Design review: a nanobody against an SH3 domain-containing protein from Actinoplanes

The starting design is a nanobody (VHH) that sets all three of its CDR loops against an SH3 domain-containing protein from Actinoplanes. The target sequence may represent just one domain of that protein.

Target: MRARTGAALAAITLATGGLVATTASPAAASCSHAHSFLDGYIGFISGTDAALRVGPHHTGTACRIVDRAYYGDAAQYHCYTSGSTYNGWSTWTWVYVPSLNKSGWVNDALLYGRGAVEEC

Starting design: QVQLQESGGGLVQPGGSLRLSCTASESSSNILANGWYRQISGKERELVARINVIRGSADYSDSVKGRFTITRDNTKNTVYLQMNSLKRGDTAVYYCNAFVLVGYKVEEIWGQGTQVTVSS

Predicted starting complex, target first:
Amino acid sequence: MRARTGAALAAITLATGGLVATTASPAAASCSHAHSFLDGYIGFISGTDAALRVGPHHTGTACRIVDRAYYGDAAQYHCYTSGSTYNGWSTWTWVYVPSLNKSGWVNDALLYGRGAVEEC
Amino acid sequence: QVQLQESGGGLVQPGGSLRLSCTASESSSNILANGWYRQISGKERELVARINVIRGSADYSDSVKGRFTITRDNTKNTVYLQMNSLKRGDTAVYYCNAFVLVGYKVEEIWGQGTQVTVSS
């Protein structure tokens, strides 16, 4: 029997780190990913445009877009984590974009230098 | 505004070496990256090498890996391209560029180019 179980039951215990028994890829929980200011590198959006998302996924359970940044917008890289694969890259960086005064997850394919070097 | 001036081009025999230089007119604190591109007659401009100013990491096109080395001297605001084992196919106009942070945007600026001719 597949562990479909996970998703539905675990949702109630969202409050905690206890975590682990994480069941297969809990779709919605993936949009609430921890991050911290570990890097601080000033890079920029190197793709034509980039969605800033609340979590590191654009497909499967696509995480809500907070705003968009565009080629050349400066971005401060904080830390990276794994997420959905976009243009061959499955790592995502939490960035602060000063022109928007907003932060979010951006796929590393869209960031100069492929994003942060410190894992969250 | 930052301006770039290339030098070091010239005529060289196959197997020879040249070092190109590209100097920025102002402080390098706003330069995030430098690159060398080339335009072979009849073709579009192509990337040769790029260096991240902060991290010092470099990327190379496959056609020059192992033969060319990009470096930067931050105290002189100068980026170099050391070209060894030159081939006739390396004949081109070589351009340097810089990605410069201006406010919250990155601007790309270019030098005028320097001719490299590999001929016996």

Nothing here is measured in a lab: the structures are predicted, and every effect is judged by computation. Residues are numbered sequentially along each chain, not by an antibody scheme.

The binder's CDR2 gathers around target Tyr41, with Asn52, Ile54 and Arg55 all touching it. In CDR3, Tyr104 and Val106 pair their backbones with target Ala74 and Gly72, Lys105 forms a salt bridge with target Asp73, and Phe99 rests against target Phe44. Binder Ala33 and Arg50 lean on target Tyr112. All mutations below are in the binder.

1. The mutation p.Tyr104Ser shrinks a CDR3 residue that lies against target Pro98 and Ser99 and shares a backbone hydrogen bond with Ala74. In this variant, the predicted bond with the target is weaker than in the starting design. Serine keeps the same partners, while binder Arg50 leaves target Tyr112. A small polar side chain probably covers the proline less well than an aromatic ring.

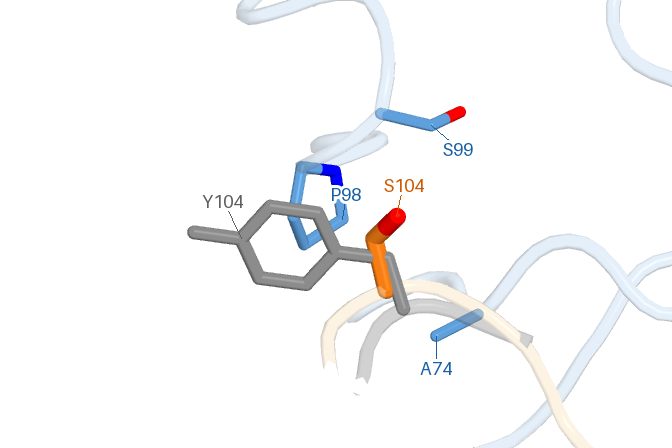
The p.Tyr104Ser site, with the old side chain in gray, the new one in orange, and target Ala74, Pro98 and Ser99 in blue. In every panel, a dashed line is a polar contact in that particular model; a bond that most other predictions lack is treated as absent in the text.

2. In CDR2, p.Arg55Glu reverses the charge of a residue that forms a salt bridge with target Asp39 and touches Tyr41 and Val117. Predicted binding to the target is lower. Glutamate gives up those contacts for one with target Arg2, and binder Arg50 again leaves Tyr112. Repulsion from Asp39 is a likely cause.

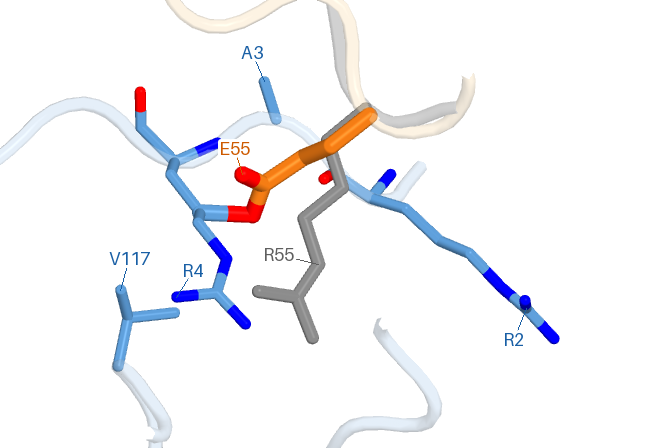
The p.Arg55Glu site, with the old binder laid onto the new pose, beside target Arg2, Ala3, Arg4 and Val117.

3. The mutation p.Ile54Gln puts an amide in place of a hydrophobic CDR2 side chain resting on target Tyr41. It is predicted to strengthen binding and is carried forward. Glutamine stays on Tyr41, reaches target Ile42 and hydrogen-bonds to its backbone, so the gain plausibly comes from satisfying an exposed polar group on that strand. Binder Arg50 leaves Tyr112 here too, which suggests that contact is dispensable.

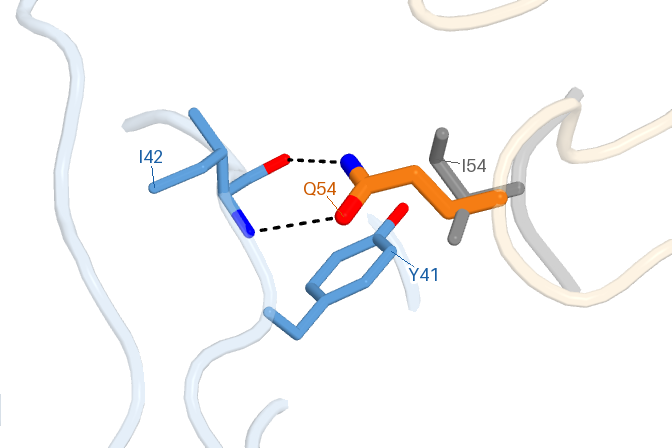
The p.Ile54Gln site with target Tyr41 and Ile42.

4. In CDR3, p.Val106Tyr enlarges a residue that touches target Phe44 and pairs its backbone with Gly72. The modelled association is weaker than in the best design so far. Tyrosine keeps these contacts, spreads over target Ile42, Gly43 and Ala74, and hydrogen-bonds to the Ile42 backbone. Binder Leu32 gains contact with target Tyr41, Phe44 and Tyr112, but Gln54 no longer rests against Ile42. The ring may crowd a spot that the glutamine already serves.

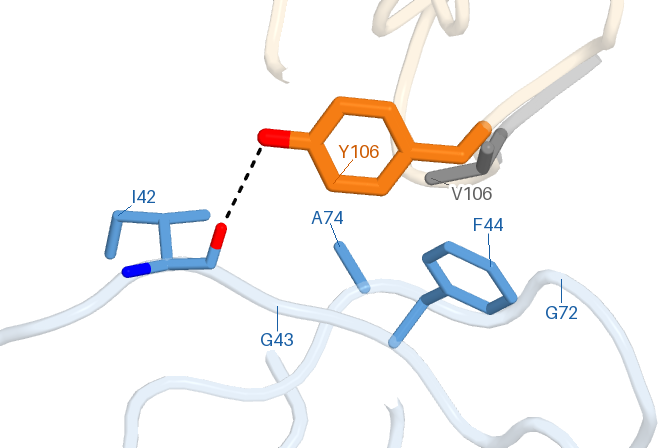
The p.Val106Tyr site with target Ile42, Gly43, Phe44, Gly72 and Ala74.

5. The mutation p.Arg55Gln removes the charge from the residue that pairs with target Asp39 and lies along Tyr41 and Val117. Computed binding is about steady, and arginine stays. Glutamine retains only the Tyr41 contact. The salt bridge therefore seems to add little at this stage, perhaps because water competes for both charges.

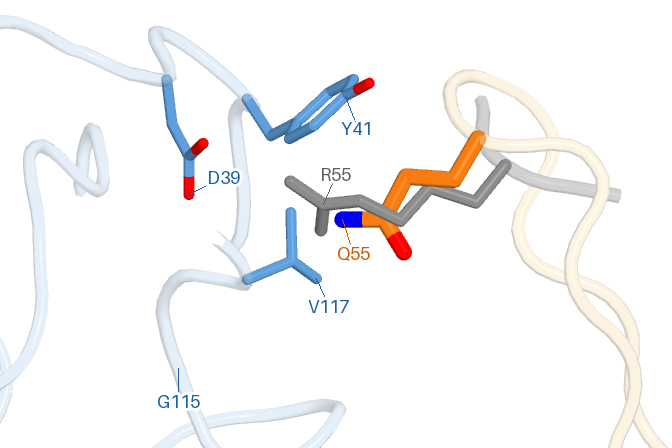
The p.Arg55Gln site with target Asp39, Tyr41, Gly115 and Val117.

6. In CDR2, p.Asn52Asp turns an amide into a carboxylate where the binder touches and hydrogen-bonds to target Tyr41. The prediction is for stronger binding, and the mutation joins Gln54 in the best design so far. The contacts are unchanged and do not explain the gain. One possibility is that a charged oxygen accepts a better hydrogen bond from the tyrosine hydroxyl.

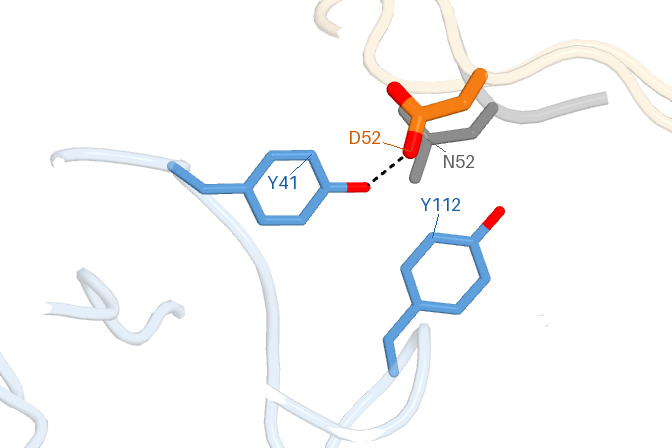
The p.Asn52Asp site with target Tyr41 and Tyr112.

7. The mutation p.Ala33Gly removes a methyl group from a CDR1 residue that by now only grazes target Tyr112. This variant is expected to hold the target more tightly than the best design so far, and Gly33 is kept alongside Asp52 and Gln54. Glycine itself makes little contact, but binder Arg55 gains hydrogen bonds to the backbone of target Gly113 and Gly115, and binder Val106 settles against Gly72. The extra room or backbone freedom may let the loops seat more closely.

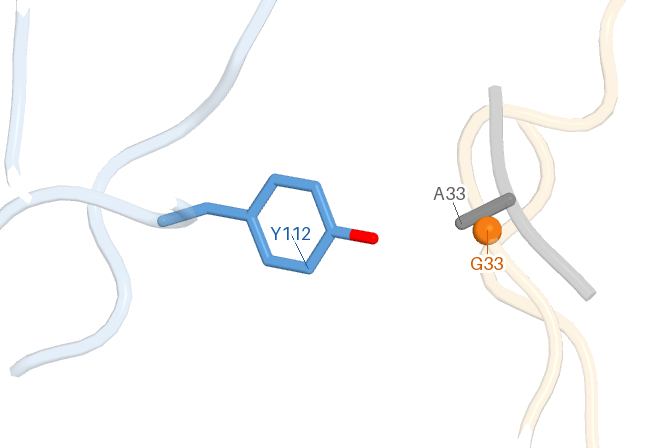
The p.Ala33Gly site with target Tyr112.

8. With p.Arg55Trp, an indole replaces the arginine that now engages target Asp39, Tyr41 and the backbone of Gly113 and Gly115. Predicted binding is lower. Tryptophan lies against target Arg2 and Tyr41, binder Ser57 meets target Met1 and Arg2, and binder Arg50 comes near the like charge of target Arg114. The new packing probably fails to repay the lost polar bonds.

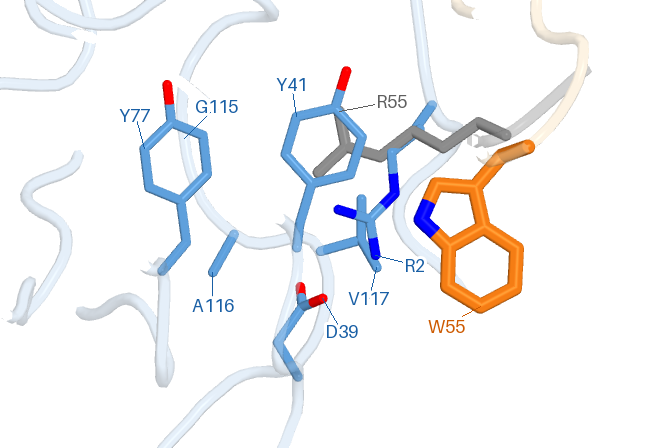
The p.Arg55Trp site with target residues including Arg2, Asp39, Tyr41 and Gly115.

9. The mutation p.Gly33Ser adds a small polar side chain where glycine scarcely reaches target Tyr112. It is predicted to weaken binding. Serine hydrogen-bonds to Tyr112, and binder Leu32 and Arg55 pick up target Ile42 and Val117, respectively. However, Arg55 loses its bond to Gly113, and Val106 its close fit against Gly72. A side chain here appears to disturb the seating that glycine allows.

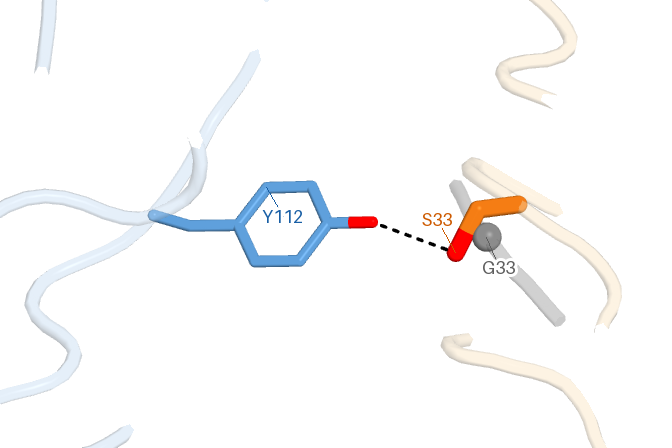
The p.Gly33Ser site with target Tyr112.

10. In CDR3, p.Tyr104Trp enlarges the ring that covers target Pro98 and Ser99, at the residue whose backbone pairs with Ala74. The modelled bond with the target is about as strong as in the best design so far, which keeps tyrosine. Tryptophan makes the same contacts, suggesting that a single ring already covers the useful surface.

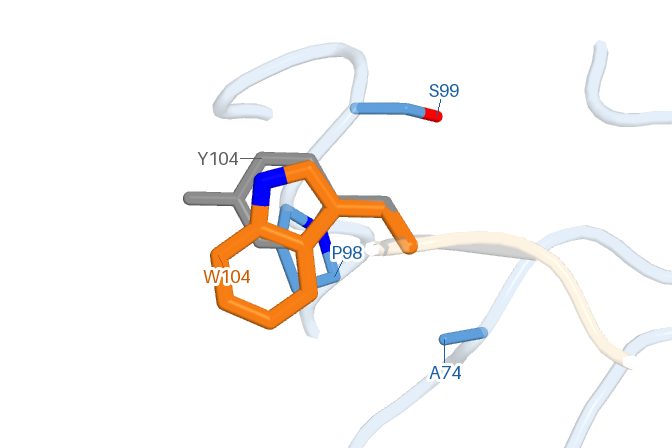
The p.Tyr104Trp site with target Ala74, Pro98 and Ser99.

11. The mutation p.Ile51Tyr places an aromatic ring at a CDR2 position with only marginal contact to target Tyr112. Predicted binding is essentially steady, and isoleucine is retained. Tyrosine engages the target no more than isoleucine does, so this side chain probably lies outside the working interface.

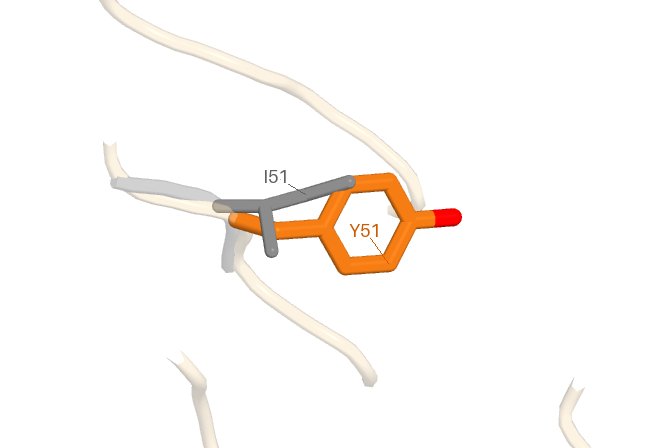
The p.Ile51Tyr site, with no target residue near enough to be drawn.

12. With p.Tyr104Phe, the residue facing target Ala74, Pro98 and Ser99 loses its hydroxyl. The computation leaves binding about unchanged, and tyrosine again stays. Phenylalanine preserves both the backbone hydrogen bond and the packing. Taken with serine and tryptophan, this suggests that the position needs a sizeable ring and has little use for the hydroxyl.

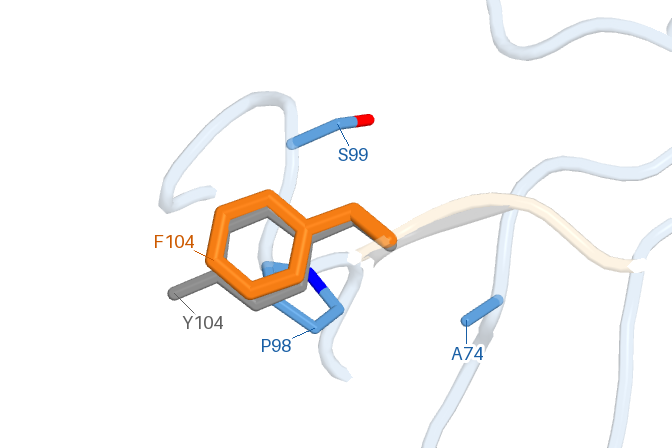
The p.Tyr104Phe site with target Ala74, Pro98 and Ser99.

13. In CDR1, p.Leu32Val shortens a side chain that rests on target Phe44. The variant is predicted to bind more weakly than the best design so far. Valine loses Phe44 and merely brushes target Ile42 and Tyr112. It is still hydrophobic, but apparently lacks the reach or shape to meet the ring as leucine does.

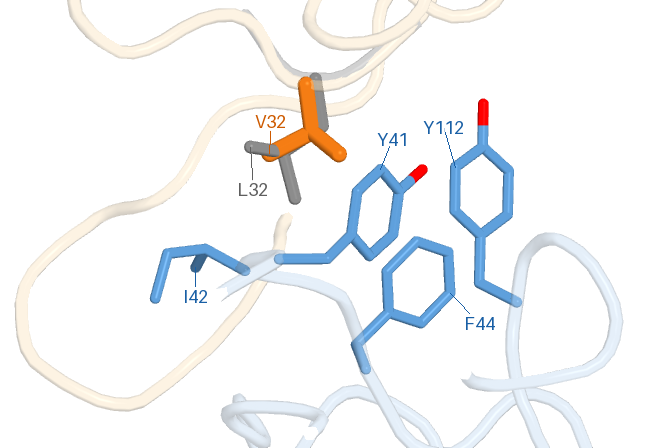
The p.Leu32Val site with target Tyr41, Ile42, Phe44 and Tyr112.

14. The mutation p.Gly33Asn introduces an amide where glycine sits at the fringe of target Tyr112. Computed binding is lower. Asparagine hydrogen-bonds to Tyr112, and binder Leu32, Arg55 and Lys105 gain contact with target Ile42, Val117 and Gly72, respectively. Yet Arg55 lets go of Gly113 and Gly115, and Val106 eases off Gly72. As with serine, a local hydrogen bond seems to come at the expense of the wider fit.

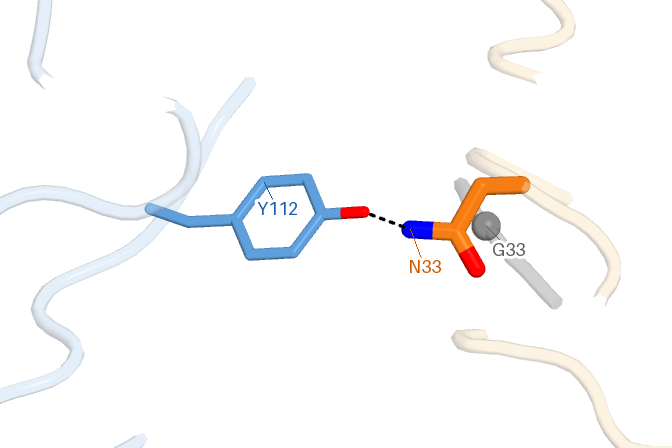
The p.Gly33Asn site with target Tyr112.

15. With p.Leu32Thr, a short, hydroxyl-bearing side chain replaces the leucine on target Phe44. This is predicted to weaken binding greatly. Threonine still touches Phe44 and forms hydrogen bonds with target Tyr41 and the Ile42 backbone. Elsewhere, the backbone of binder Ile51 bonds to target Tyr112 and Arg55 meets Val117, while Gln54 loses its packing against Ile42. Burying a polar group in place of leucine may cost more than the new bonds return.

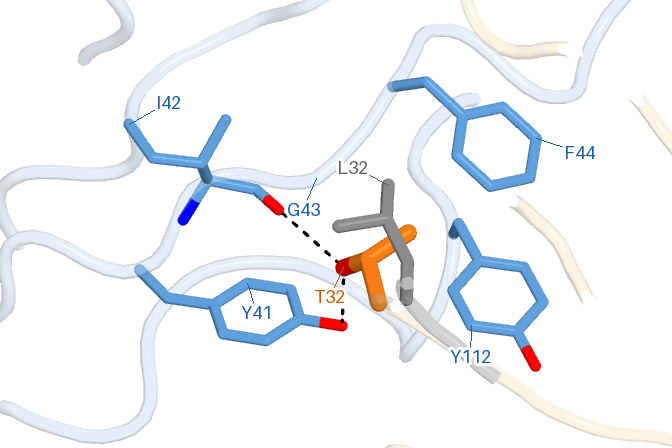
The p.Leu32Thr site with target Tyr41, Ile42, Gly43, Phe44 and Tyr112.

16. The mutation p.Arg55Phe swaps in a phenyl ring for the arginine that touches target Tyr41 and bonds to Asp39, Gly113 and Gly115. The expected hold on the target is weaker than in the best design so far. Like tryptophan, phenylalanine lies against target Arg2 and Tyr41 and makes none of the polar bonds. Since glutamine is tolerated in step 5, albeit in an earlier design, the site seems to prefer a flexible, polar residue that is not acidic.

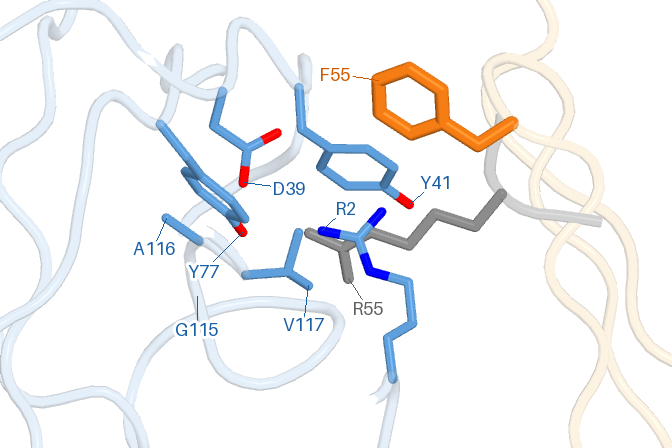
The p.Arg55Phe site with target residues including Arg2, Asp39, Tyr41 and Gly115.

17. In CDR2, p.Gln54Arg lengthens and charges the residue that lies on target Tyr41 and Ile42 and bonds to the Ile42 backbone. Predicted binding is far lower. Arginine keeps only Tyr41, and its binder neighbor Arg55 loses the bond to target Gly113. This supports a role for the glutamine's grip on Ile42, though adjacent positive charges may also unsettle the loop.

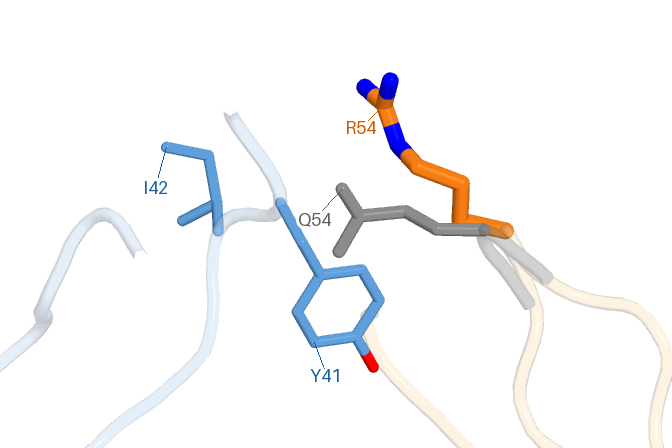
The p.Gln54Arg site with target Tyr41 and Ile42.

18. The mutation p.Asp52Ser puts a hydroxyl in place of the carboxylate that touches and hydrogen-bonds to target Tyr41. The computation points to weaker binding. Serine makes the same kinds of contact, so these alone do not account for the loss. Aspartate's advantage over both asparagine and serine suggests that its charge matters.

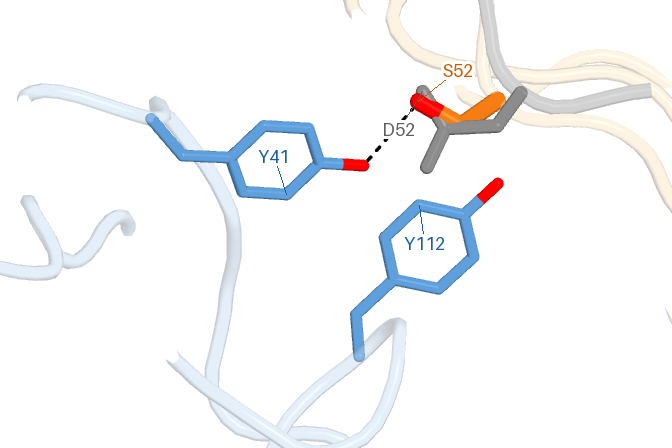
The p.Asp52Ser site with target Tyr41 and Tyr112.

19. With p.Leu32Phe, an aromatic ring takes the place of the leucine against target Phe44. In this variant, the predicted bond with the target is far weaker than in the best design so far. Phenylalanine touches both target Ile42 and Phe44, while binder Arg55 loses its bond to Gly113. The rigid ring may wedge the surfaces out of register, although the contacts hardly explain so large a drop.

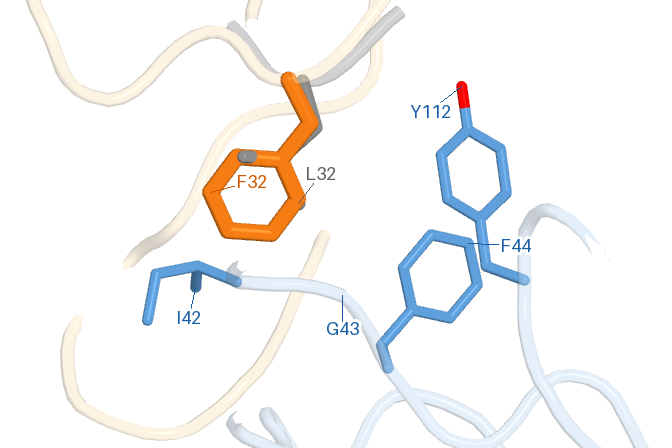
The p.Leu32Phe site with target Ile42, Gly43, Phe44 and Tyr112.

The best design overall is p.Ala33Gly + p.Asn52Asp + p.Ile54Gln, built up in steps 3, 6 and 7. It is predicted to bind far better than the starting design, and its interface is modelled with confidence.

Final design: QVQLQESGGGLVQPGGSLRLSCTASESSSNILGNGWYRQISGKERELVARIDVQRGSADYSDSVKGRFTITRDNTKNTVYLQMNSLKRGDTAVYYCNAFVLVGYKVEEIWGQGTQVTVSS

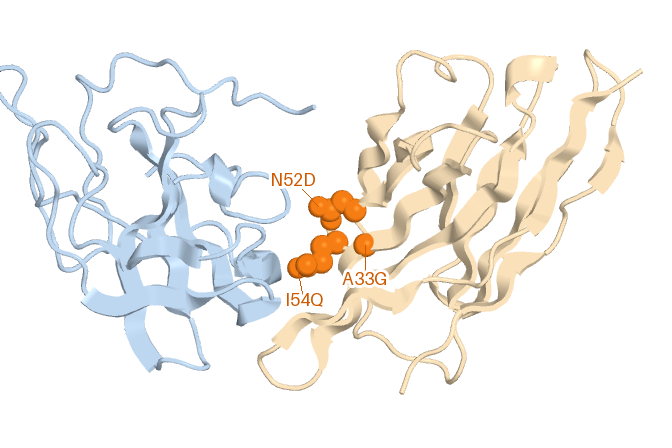
The whole final complex, with the target in pale blue, the binder in pale orange, and the side chains that differ from the start as orange spheres.

The predictions favor a binder that meets the target strand from Tyr41 to Phe44 with polar residues at one end and hydrophobic ones at the other. Around target Tyr41, they favor aspartate at binder position 52 and glutamine at 54, where it can reach the Ile42 backbone. Arginine suits position 55, between target Asp39 and the backbone of Gly113 and Gly115, although glutamine does about as well before those backbone bonds form. Around target Phe44, they favor leucine at 32 and valine over tyrosine at 106. Position 104 needs an aromatic ring over target Pro98, and position 33 does best with no side chain. Binder Phe99, on target Phe44 and Tyr112, and Lys105, paired with target Asp73, also belong to the interface, but no step varies them.

The predictions disfavor an acidic or aromatic residue at binder position 55, arginine at 54, serine at 52 or 104, and a shorter, polar or aromatic replacement for Leu32. They also argue against adding hydrogen bonds for their own sake: new ones at positions 32, 33 and 106 all come with lost contacts elsewhere and weaker predicted binding.